# Editing a nanobody against a DUF928 protein

The target was a DUF928 domain-containing protein from Oscillatoriales.

Target sequence: MTPALLVFLATGWLEAGLLGNLVPRVVEGNSGRSPQPHQIQKQLNPVASDTVARFDPPDRGAPEGDVVDAAGTRGKCPQDALQPNPPLTVLVPRVTPDARDWAFTVSPRPTFWVYVPETVASEGLFVVRDRQWNDIYRQEVALPESGILELQLPDTVEELALEEDYRWQFAVICPPDGTGAPREVVAQGWVRRVEPTPSLIDQLQQQPERDRPLVYGQNGIWYESLSGLAHQRQATPDDPQLQQRWQDFLESAGLAEFSEFSLVN

Starting nanobody: QVQLVESGGGLVQPGGSLRLSCAASGFTISEYAMTWVRQAPGKGPEWIAVIDMSGYTYRTDSTKGRFTISRDNAKNTLYLQMTSLKPEDTALYYCAKESLLRGWEAYRGPGTQVTVSS

A model of the two together, with the target as the first chain:
């Protein structure tokens, strides 16, 4: 896949893979994995049926916080007739009951994804904050039709620091009702930037580019796995194997209910 | 007509404990992230503890292990349990409802004073 055209449109004619500090592109090569007993290990098939997209959560230390009680029903705009189901939801893993809604990235500027339900509201707000509650970035966002919305950090934003937790939030800004500031329906997640391990780097170099999202997921790197699968699905929307990878990946993370929604702008 | 009222501050010796309360009305606390912010004389505000809509809690490094944020959704009340208090903790403590549109000061109470002194 050649993202250079997008970079040329946004920042001139620079190589997209280098401009965004994205994971380096690698020349496709043979896998370093051991062959199956009954065959010489072929180089990877781009859509081989044996390759299942999944998220394997990383080993973690003790949780950084406590869960005091479950939140009540997620709010809705008062002007919306029905409680949305699912509600406004950031796409982060739903692994164990004591896990927080956070995950790892290896990117200095990861891409975030949020499910936005049907709503009469037309405006949203994307915010990223550090642990000292300083705004790293904020952006007003026009709400499209309901679906899964992509949220990006522009290259003018300071890179996320390694091994630091950041909170990212998305709000649906309800229409005013004449009594004060608009209601905000908010969902949030956390992100920690980590160094890729030597094992991850080796696996990425040994796999075809189209399988890199699976490598990220198998190594517990959420944001690059999710974004890679989402972008592949957007680029080739009629490919049933990419749709199946998307569904399998979301199911493995407890997000199966979001697998049928459209990716929107 | 969001209202937040902090209470439970006072004068305490170093090493002592206090429990701050924040009664909320006009909104449901479990639908928003709630925070404790403190401001010492001559200093800017410092966010010290957060409880989010899912009930996860976060604290700054300076209060880690000493301060615990919690809430009682049935009473619509936020708490801050403070232990091992130090003179550096002397400040006006505010309870705040998070707003992404407004600054933290838009939805806070008048604050409760905590003074840690020998």
């Amino acid at each position: 896949m050649t993202p250079a055209l997008l970079v040329f449109l946004a920042t001139g004619w620079l190589e997209a893979g280098l401009l965004g500090n994205l994971v380096p592109r690698v020349v496709e090569g043979n896998s370093g994995r051991s062959p199956q007993p009954h065959q010489i290990q072929k180089q990877l098939n781009p859509v081989a049926s044996d390759t299942v997209a999944r998220f394997d959560p990383p080993d973690r230390g003790a949780p950084e916080g406590d869960v005091v009680d479950a939140a009540g029903t997620r709010g809705k705009c008062p002007q919306d007739a029905l409680q949305p189901n699912p509600p406004l939801t950031v796409l982060v893993p739903r692994v164990t009951p004591d896990a927080r809604d956070w995950a790892f990235t290896v990117s200095p500027r990861p891409t975030f994804w949020v499910y936005v339900p049907e709503t009469v509201a037309s405006e949203g707000l994307f915010v990223v904050r550090d642990r000292q509650w300083n705004d790293i970035y904020r952006q007003e966002v026009a709400l499209p039709e309901s679906g899964i919305l992509e949220l990006q950090l522009p290259d003018t934003v300071e890179e996320l620091a390694l091994e630091e937790d950041y909170r990212w939030q998305f709000a649906v800004i309800c229409p005013p009702d004449g009594t004060g500031a608009p209601r905000e329906v908010v969902a949030q997640g956390w992100v920690r930037r980590v160094e890729p391990t030597p094992s991850l780097i080796d696996q990425l170099q040994q796999q075809p580019e189209r399988d890199r999202p699976l490598v990220y997921g198998q190594n517990g790197i959420w944001y690059e796995s999710l974004s890679g699968l989402a972008h592949q699905r957007q680029a080739t929307p009629d490919d049933p194997q990419l749709q199946q990878r998307w569904q399998d990946f979301l199911e493995s993370a407890g997000l199966a209910e979001f697998s049928e929604f459209s990716l929107v702008n | 007509q969001v209202q937040l009222v902090e209470s439970g501050g006072g004068l305490v010796q170093p090493g002592g404990s206090l429990r701050l309360s924040c009664a909320a009305s006009g909104f449901t606390i479990s639908e928003y992230a709630m925070t404790w912010v403190r401001q010492a004389p001559g200093k800017g505000p410092e966010w010290i503890a957060v409880i989010d809509m899912s009930g996860y809690t976060y604290r700054t490094d300076s209060t880690k292990g000493r301060f615990t944020i919690s809430r009682d959704n049935a009473k619509n009340t936020l708490y801050l349990q403070m232990t091992s208090l130090k003179p550096e903790d002397t400040a006006l403590y505010y309870c705040a409802k998070e707003s992404l549109l407004r600054g933290w000061e838009a939805y806070r109470g008048p604050g409760t004073q905590v003074t840690v002194s020998s």

Nothing here was measured; every structure and every effect on binding is a computed prediction.

## 1. Y56N

Y56, in the binder's CDR2, lay against target V67 and R100. Trading its ring for a small amide left the predicted hold on the target about as it was in the starting design, which remained the reference, the best design so far.

N56 still touched target R100 but lost V67, and the backbone hydrogen bond from binder G55 to target V68 disappeared too. Apparently the ring was dispensable in this setting.

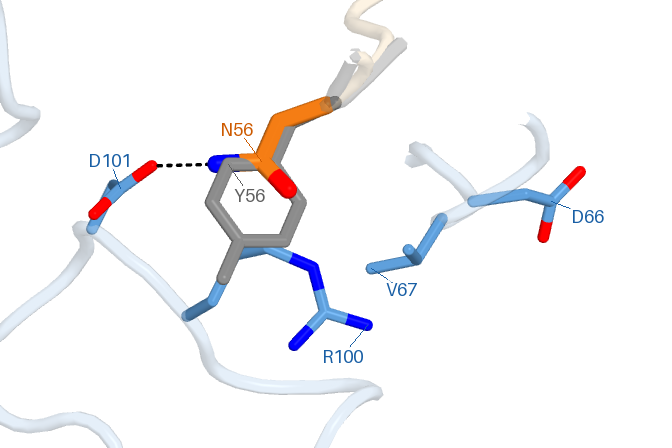
Y56N near target D66, V67, R100 and D101 (blue), with the old side chain in gray overlaid on the new pose and the new side chain in orange. These views use one predicted model apiece and draw its polar contacts as dashes; a bond that most other predictions lack is treated as absent in the text.

## 2. E98D

E98 in CDR3 formed salt bridges with target R129 and R167, hydrogen-bonded to Q169 and leaned on W133. With this acid shortened by one methylene, the binder was predicted to bind more tightly, and E98D was carried forward.

D98 kept only target R129 and W133. Elsewhere, binder Y32 gained packing and a hydrogen bond to the backbone at target E184, and binder Y56 reached target G65. The shorter acid may have let the neighboring loops settle better while preserving the charge pair with R129.

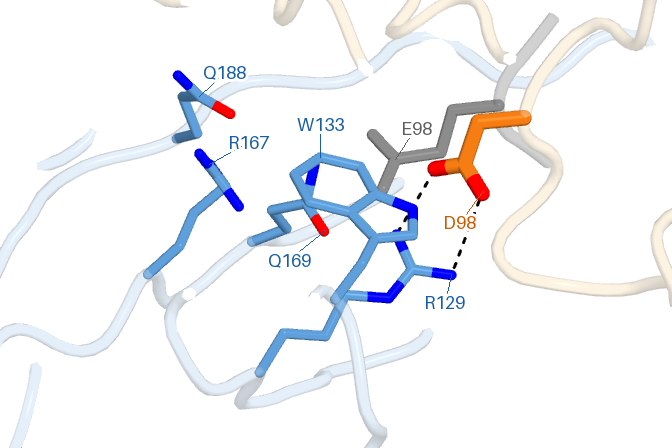
E98D among target R129, W133, R167, Q169 and Q188.

## 3. R102K

R102, further along CDR3, rested on target A181. The R102K variant, still positively charged, roughly kept its predicted affinity and was not adopted.

The lysine only grazed A181, and packing was lost between binder Y58 and target W190 and between binder R71 and target D69. The arginine's contact probably contributed little.

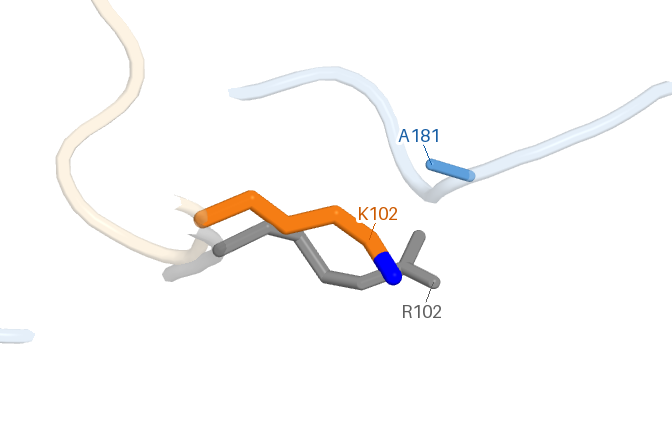
R102K beside target A181.

## 4. D52V

In the reference, D52 of CDR2 made a salt bridge with target R167 and both hydrogen-bonded to and packed against Q188. The D52V form gripped the target less tightly in the model and was set aside.

Valine merely brushed target D69 and Q188. The pose shifted, taking binder Y32 off target E184 and binder M53 off Q188. A branched hydrocarbon can neither pair with arginine nor accept a hydrogen bond, so the edit likely removed an anchor that positioned the binder.

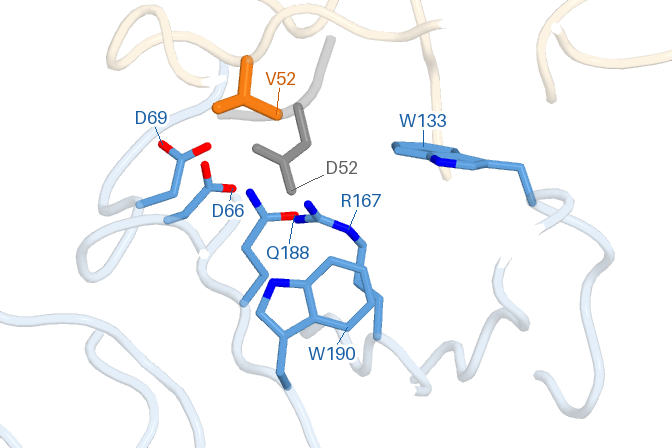
D52V with target D69, W133, R167 and Q188.

## 5. G55A

G55 in CDR2 shared a backbone hydrogen bond with target V68. With alanine in its place, the binder was predicted to match the reference, and glycine stayed.

The hydrogen bond survived. A55 now touched target D69, which binder R71 no longer packed against, and binder S54 gained a hydrogen bond to target D101. There seemed to be room for a methyl group, but no net reward for it.

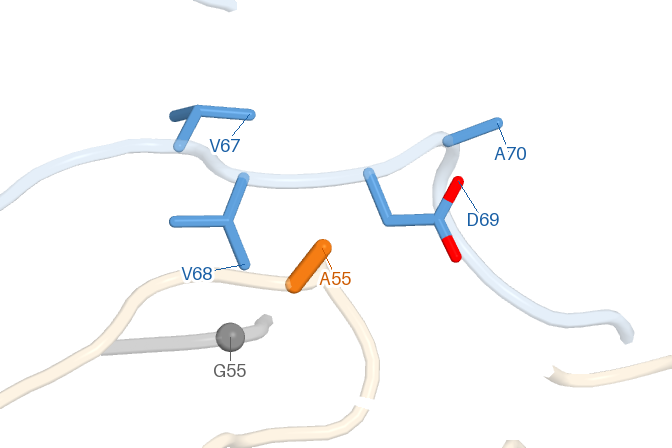
G55A alongside target V67, V68, D69 and A70.

## 6. S54L

S54 in CDR2 made only glancing contact with target V67, D69, A71, D101 and Q188. Putting in a leucine left the modelled hold essentially unchanged, and the edit was not kept.

L54 skimmed target A70, A71 and R74, while binder Y56 and L100 lost some packing. The larger hydrophobic side chain apparently found no pocket to fill.

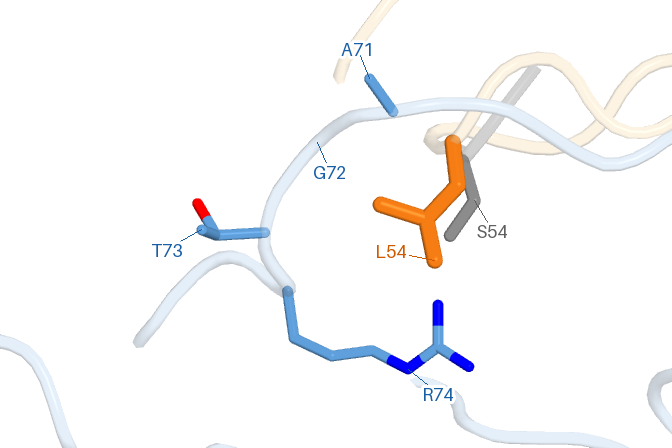
S54L near target A71, G72, T73 and R74, with the old binder superposed on the new pose.

## 7. S54N

The same loosely engaged serine was next changed to asparagine, a longer polar residue. The prediction put this binder on par with the reference, which stayed in place.

N54 formed a hydrogen bond to target D101. Such a bond replaces bonds to water, which may be why it brought no clear benefit.

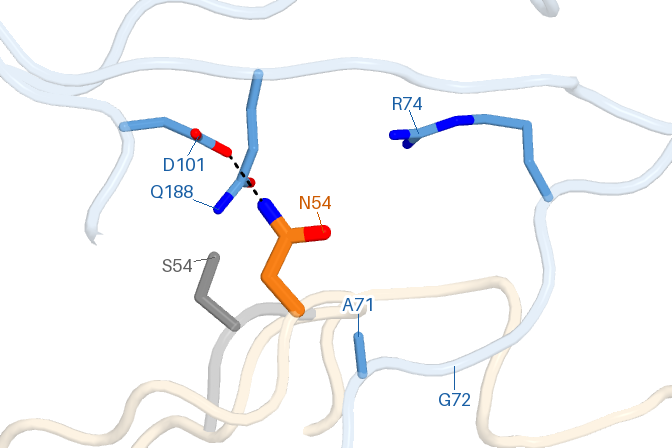
S54N with target A71, G72, R74, D101 and Q188.

## 8. D52P

Proline replaced D52, the CDR2 acid that engaged target R167 and Q188. This variant lost a great deal of predicted affinity and was discarded.

P52 hardly reached target W133 and R167, and the binder moved. Although framework W47 picked up target Q132, binder Y32 left target E184 and binder G55 lost its backbone bond to target V68. Beyond removing the charge, proline restricts the backbone and may have distorted CDR2.

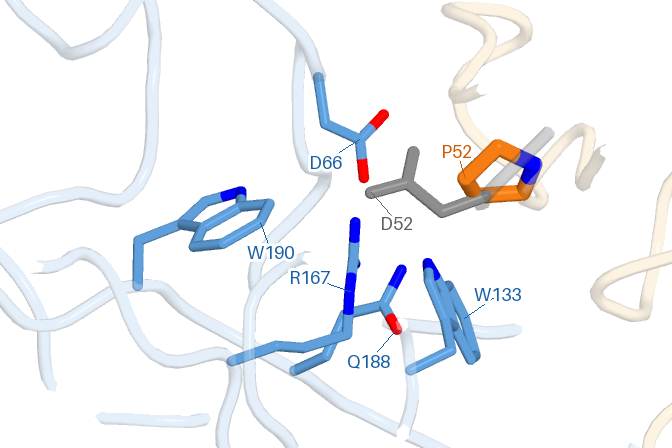
D52P among target D66, W133, R167, Q188 and W190.

## 9. E31D

E31 in CDR1 hovered at the edge of contact with target T73, R74, G75 and R183. The shorter E31D form was computed to grip about as tightly as the reference and was not taken forward.

D31 made a salt bridge with target R183, but binder Y58 came off target W190 and framework N73 lost its hydrogen bond to target D69. The gain and the losses may have cancelled.

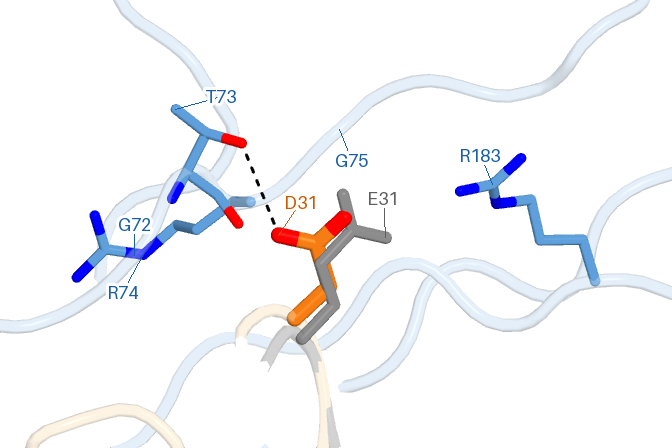
E31D near target G72, T73, R74, G75 and R183.

## 10. L101I

L101 in CDR3 sat against target I173 and P182, with its backbone hydrogen-bonded to E184. With isoleucine there, predicted binding matched the reference, so leucine was retained.

I101 kept the backbone bond and the contact with target I173, and packed against E184 instead of P182. Small gains and losses occurred elsewhere. Either aliphatic shape seemed to serve this patch.

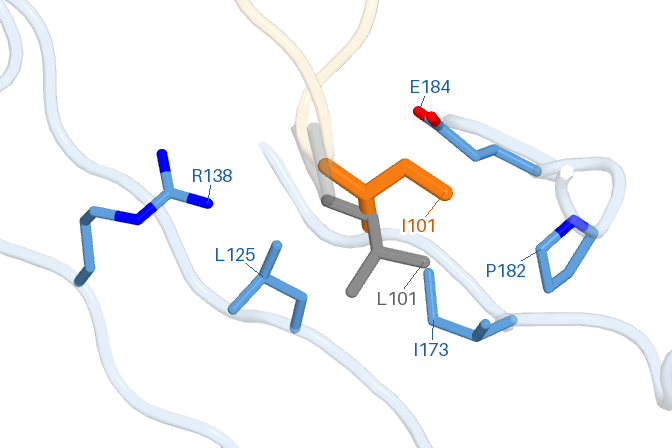
L101I with target L125, R138, I173, P182 and E184.

## 11. D52K

This edit reversed the charge of binder D52, the partner of target R167 and Q188. It left the predicted hold far looser than that of the reference and was rejected.

K52 made only marginal contact with target D66, D69 and Q188. In the shifted pose, binder Y58 met target D66, but binder Y32 and M53 lost target E184 and V186, respectively. Repulsion from R167 plausibly compounded the loss of the salt bridge. Valine, proline and lysine had all displaced the binder, pointing to the missing aspartate as the common cause.

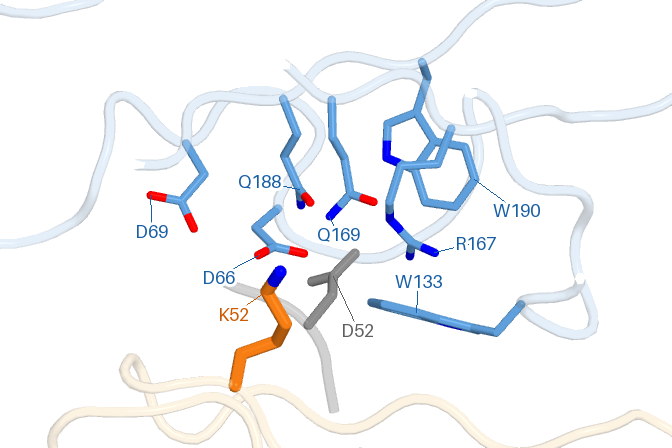
D52K with target D66, D69, R167 and Q188.

## 12. G26P

G26 in CDR1 had no consistent contact with the target. A proline there gave a binder expected to bind about as well as the reference, and it was not carried forward.

P26 found no partner either, though binder Y32 lost its packing against target E184. Stiffening the backbone outside the interface appeared to matter little.

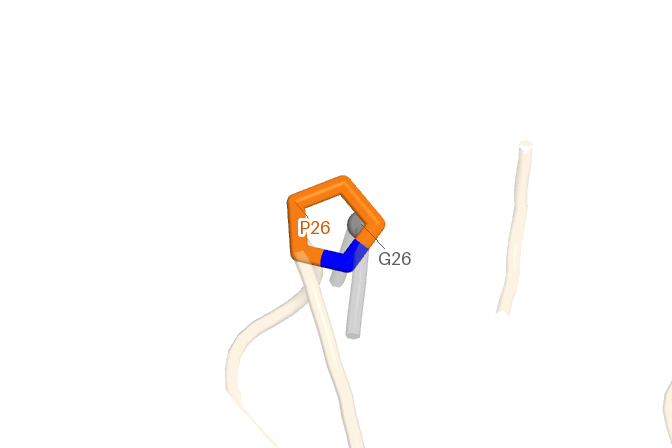
G26P, with no target residue near enough to be drawn.

## 13. R59H

R59 in CDR2 formed a salt bridge with target D66. The R59H variant, with a shorter and mostly neutral side chain, kept roughly the same predicted affinity, and the reference stood.

H59 had no stable contact. Binder S54 gained target D101 and binder Y58 traded target W190 for Q132, while binder Y32 and W47 lost some packing. Either the salt bridge was worth little or the rearrangements made up for it.

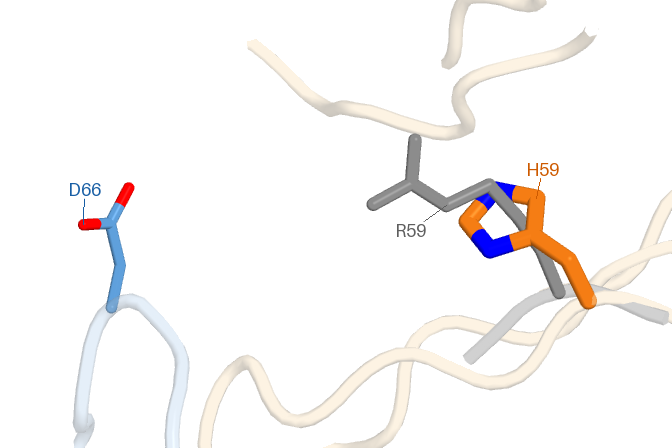
R59H beside target D66.

## 14. V50W

V50 in CDR2 packed against target W133. The much bulkier V50W form was predicted to grip less tightly, so valine stayed.

W50 lay against target R167 and Q188 instead of W133, and binder Y32 lost both its hydrogen bond and its packing at target E184. The indole was probably too large for the valine's niche, and it may have crowded the partners of binder D52.

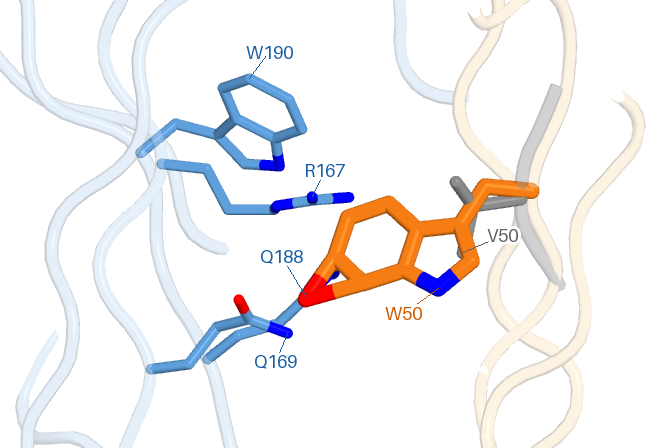
V50W near target R167, Q169, Q188 and W190, with the old binder overlaid on the new pose.

## 15. W104F

W104 in CDR3 made no persistent contact with the target. With the smaller phenylalanine in place, the binder outperformed the reference in predicted binding, and W104F joined E98D.

F104 packed against target W133, which binder D98 gave up. Binder E31 gained a hydrogen bond to the backbone of target G75, while binder Y56 and L100 shed some packing. The likeliest explanation is that the smaller ring could settle against W133 where the indole had not.

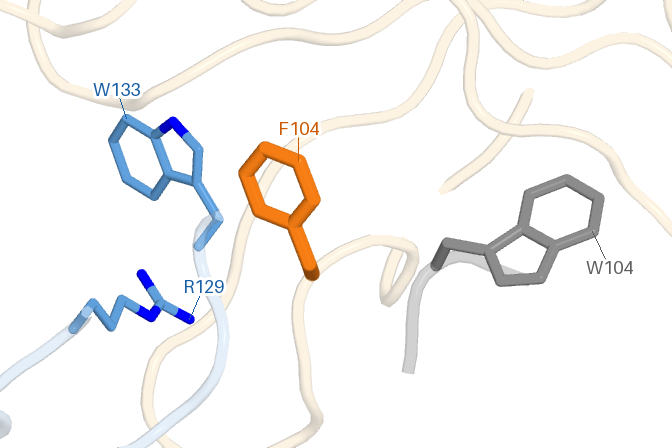
W104F with target R129 and W133, the old binder superposed on the new pose.

## 16. D98Q

In the new reference, D98 of CDR3 retained its salt bridge with target R129. The variant with a longer, neutral glutamine suffered a large loss of predicted affinity and was dropped.

Q98 touched target W133, but the salt bridge was gone. Contacts gained elsewhere, including a hydrogen bond from binder Y58 to target W190, did not compensate. Taken with E98D, this suggested that the position needs a negative charge, preferably on a short side chain.

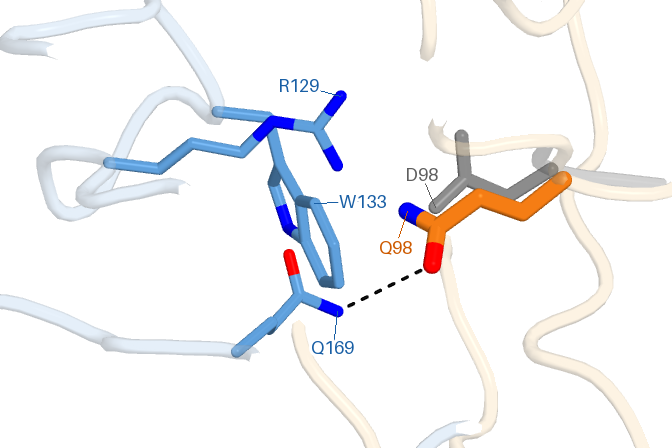
D98Q among target R129, W133 and Q169.

## 17. S54D

By now S54 in CDR2 hydrogen-bonded to target D101 and Q188. Aspartate there gave a binder predicted to be tighter than the reference, and the edit was kept.

D54 retained only the bond to Q188. Binder Y58 gained packing on target G65, while binder E31, Y32 and L101 each lost an interaction. These contacts do not explain the improvement. Since leucine and asparagine had been neutral, the charge may have helped, though both were tested before W104F was added.

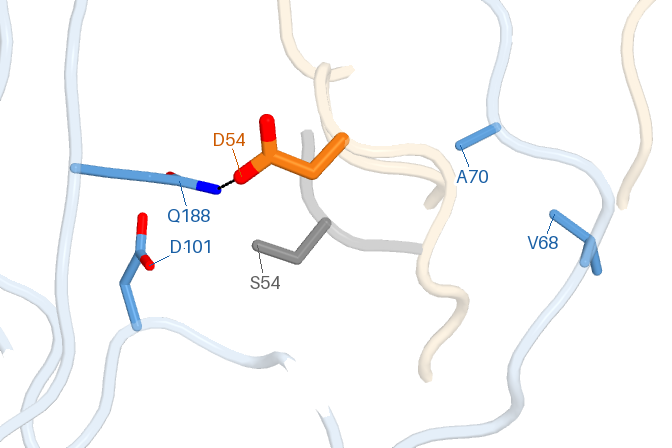
S54D with target V68, A70, D101 and Q188.

## The resulting design and what the target wants

The best design combined S54D, E98D and W104F. It was predicted to bind far better than the starting nanobody, with a confidently modelled interface.

Final nanobody: QVQLVESGGGLVQPGGSLRLSCAASGFTISEYAMTWVRQAPGKGPEWIAVIDMDGYTYRTDSTKGRFTISRDNAKNTLYLQMTSLKPEDTALYYCAKDSLLRGFEAYRGPGTQVTVSS

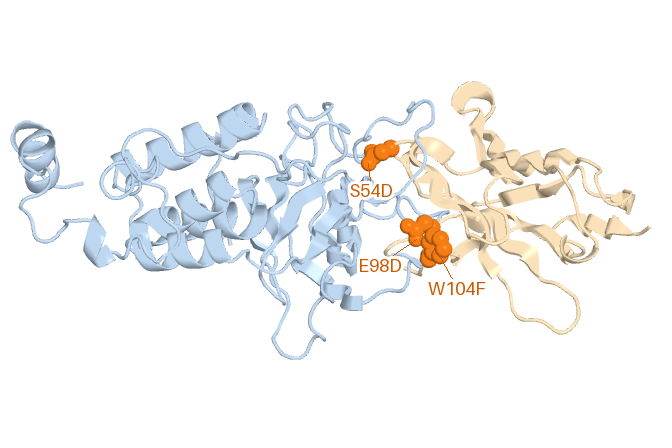
The whole complex, with the target pale blue, the binder pale orange and the side chains changed by S54D, E98D and W104F as orange spheres.

Above all, the predictions favored two short acids on the binder: D52 facing target R167 and Q188, and D98 facing target R129. Another aspartate at binder position 54 helped for less clear reasons. Around target W133 they favored hydrophobic side chains of moderate size, V50 and F104, alongside binder A33, W47 and Y58.

The rest of the modelled interface relied on backbone pairing from binder G55 and T57 to target V68 and D66, and on hydrogen bonds from binder Y32 and S99 to target E184. Binder M53, L100 and L101 covered the hydrophobic surface of target V127, I173 and V186. Most of these binder positions were never edited, so their importance is inferred from the structure.

The predictions argued against replacing the acid at binder position 52, neutralizing position 98, or putting tryptophan at 50 or 104. They were indifferent to the edits tried at 26, 31, 55, 56, 59, 101 and 102, and an added hydrogen bond or salt bridge did not by itself guarantee tighter predicted binding.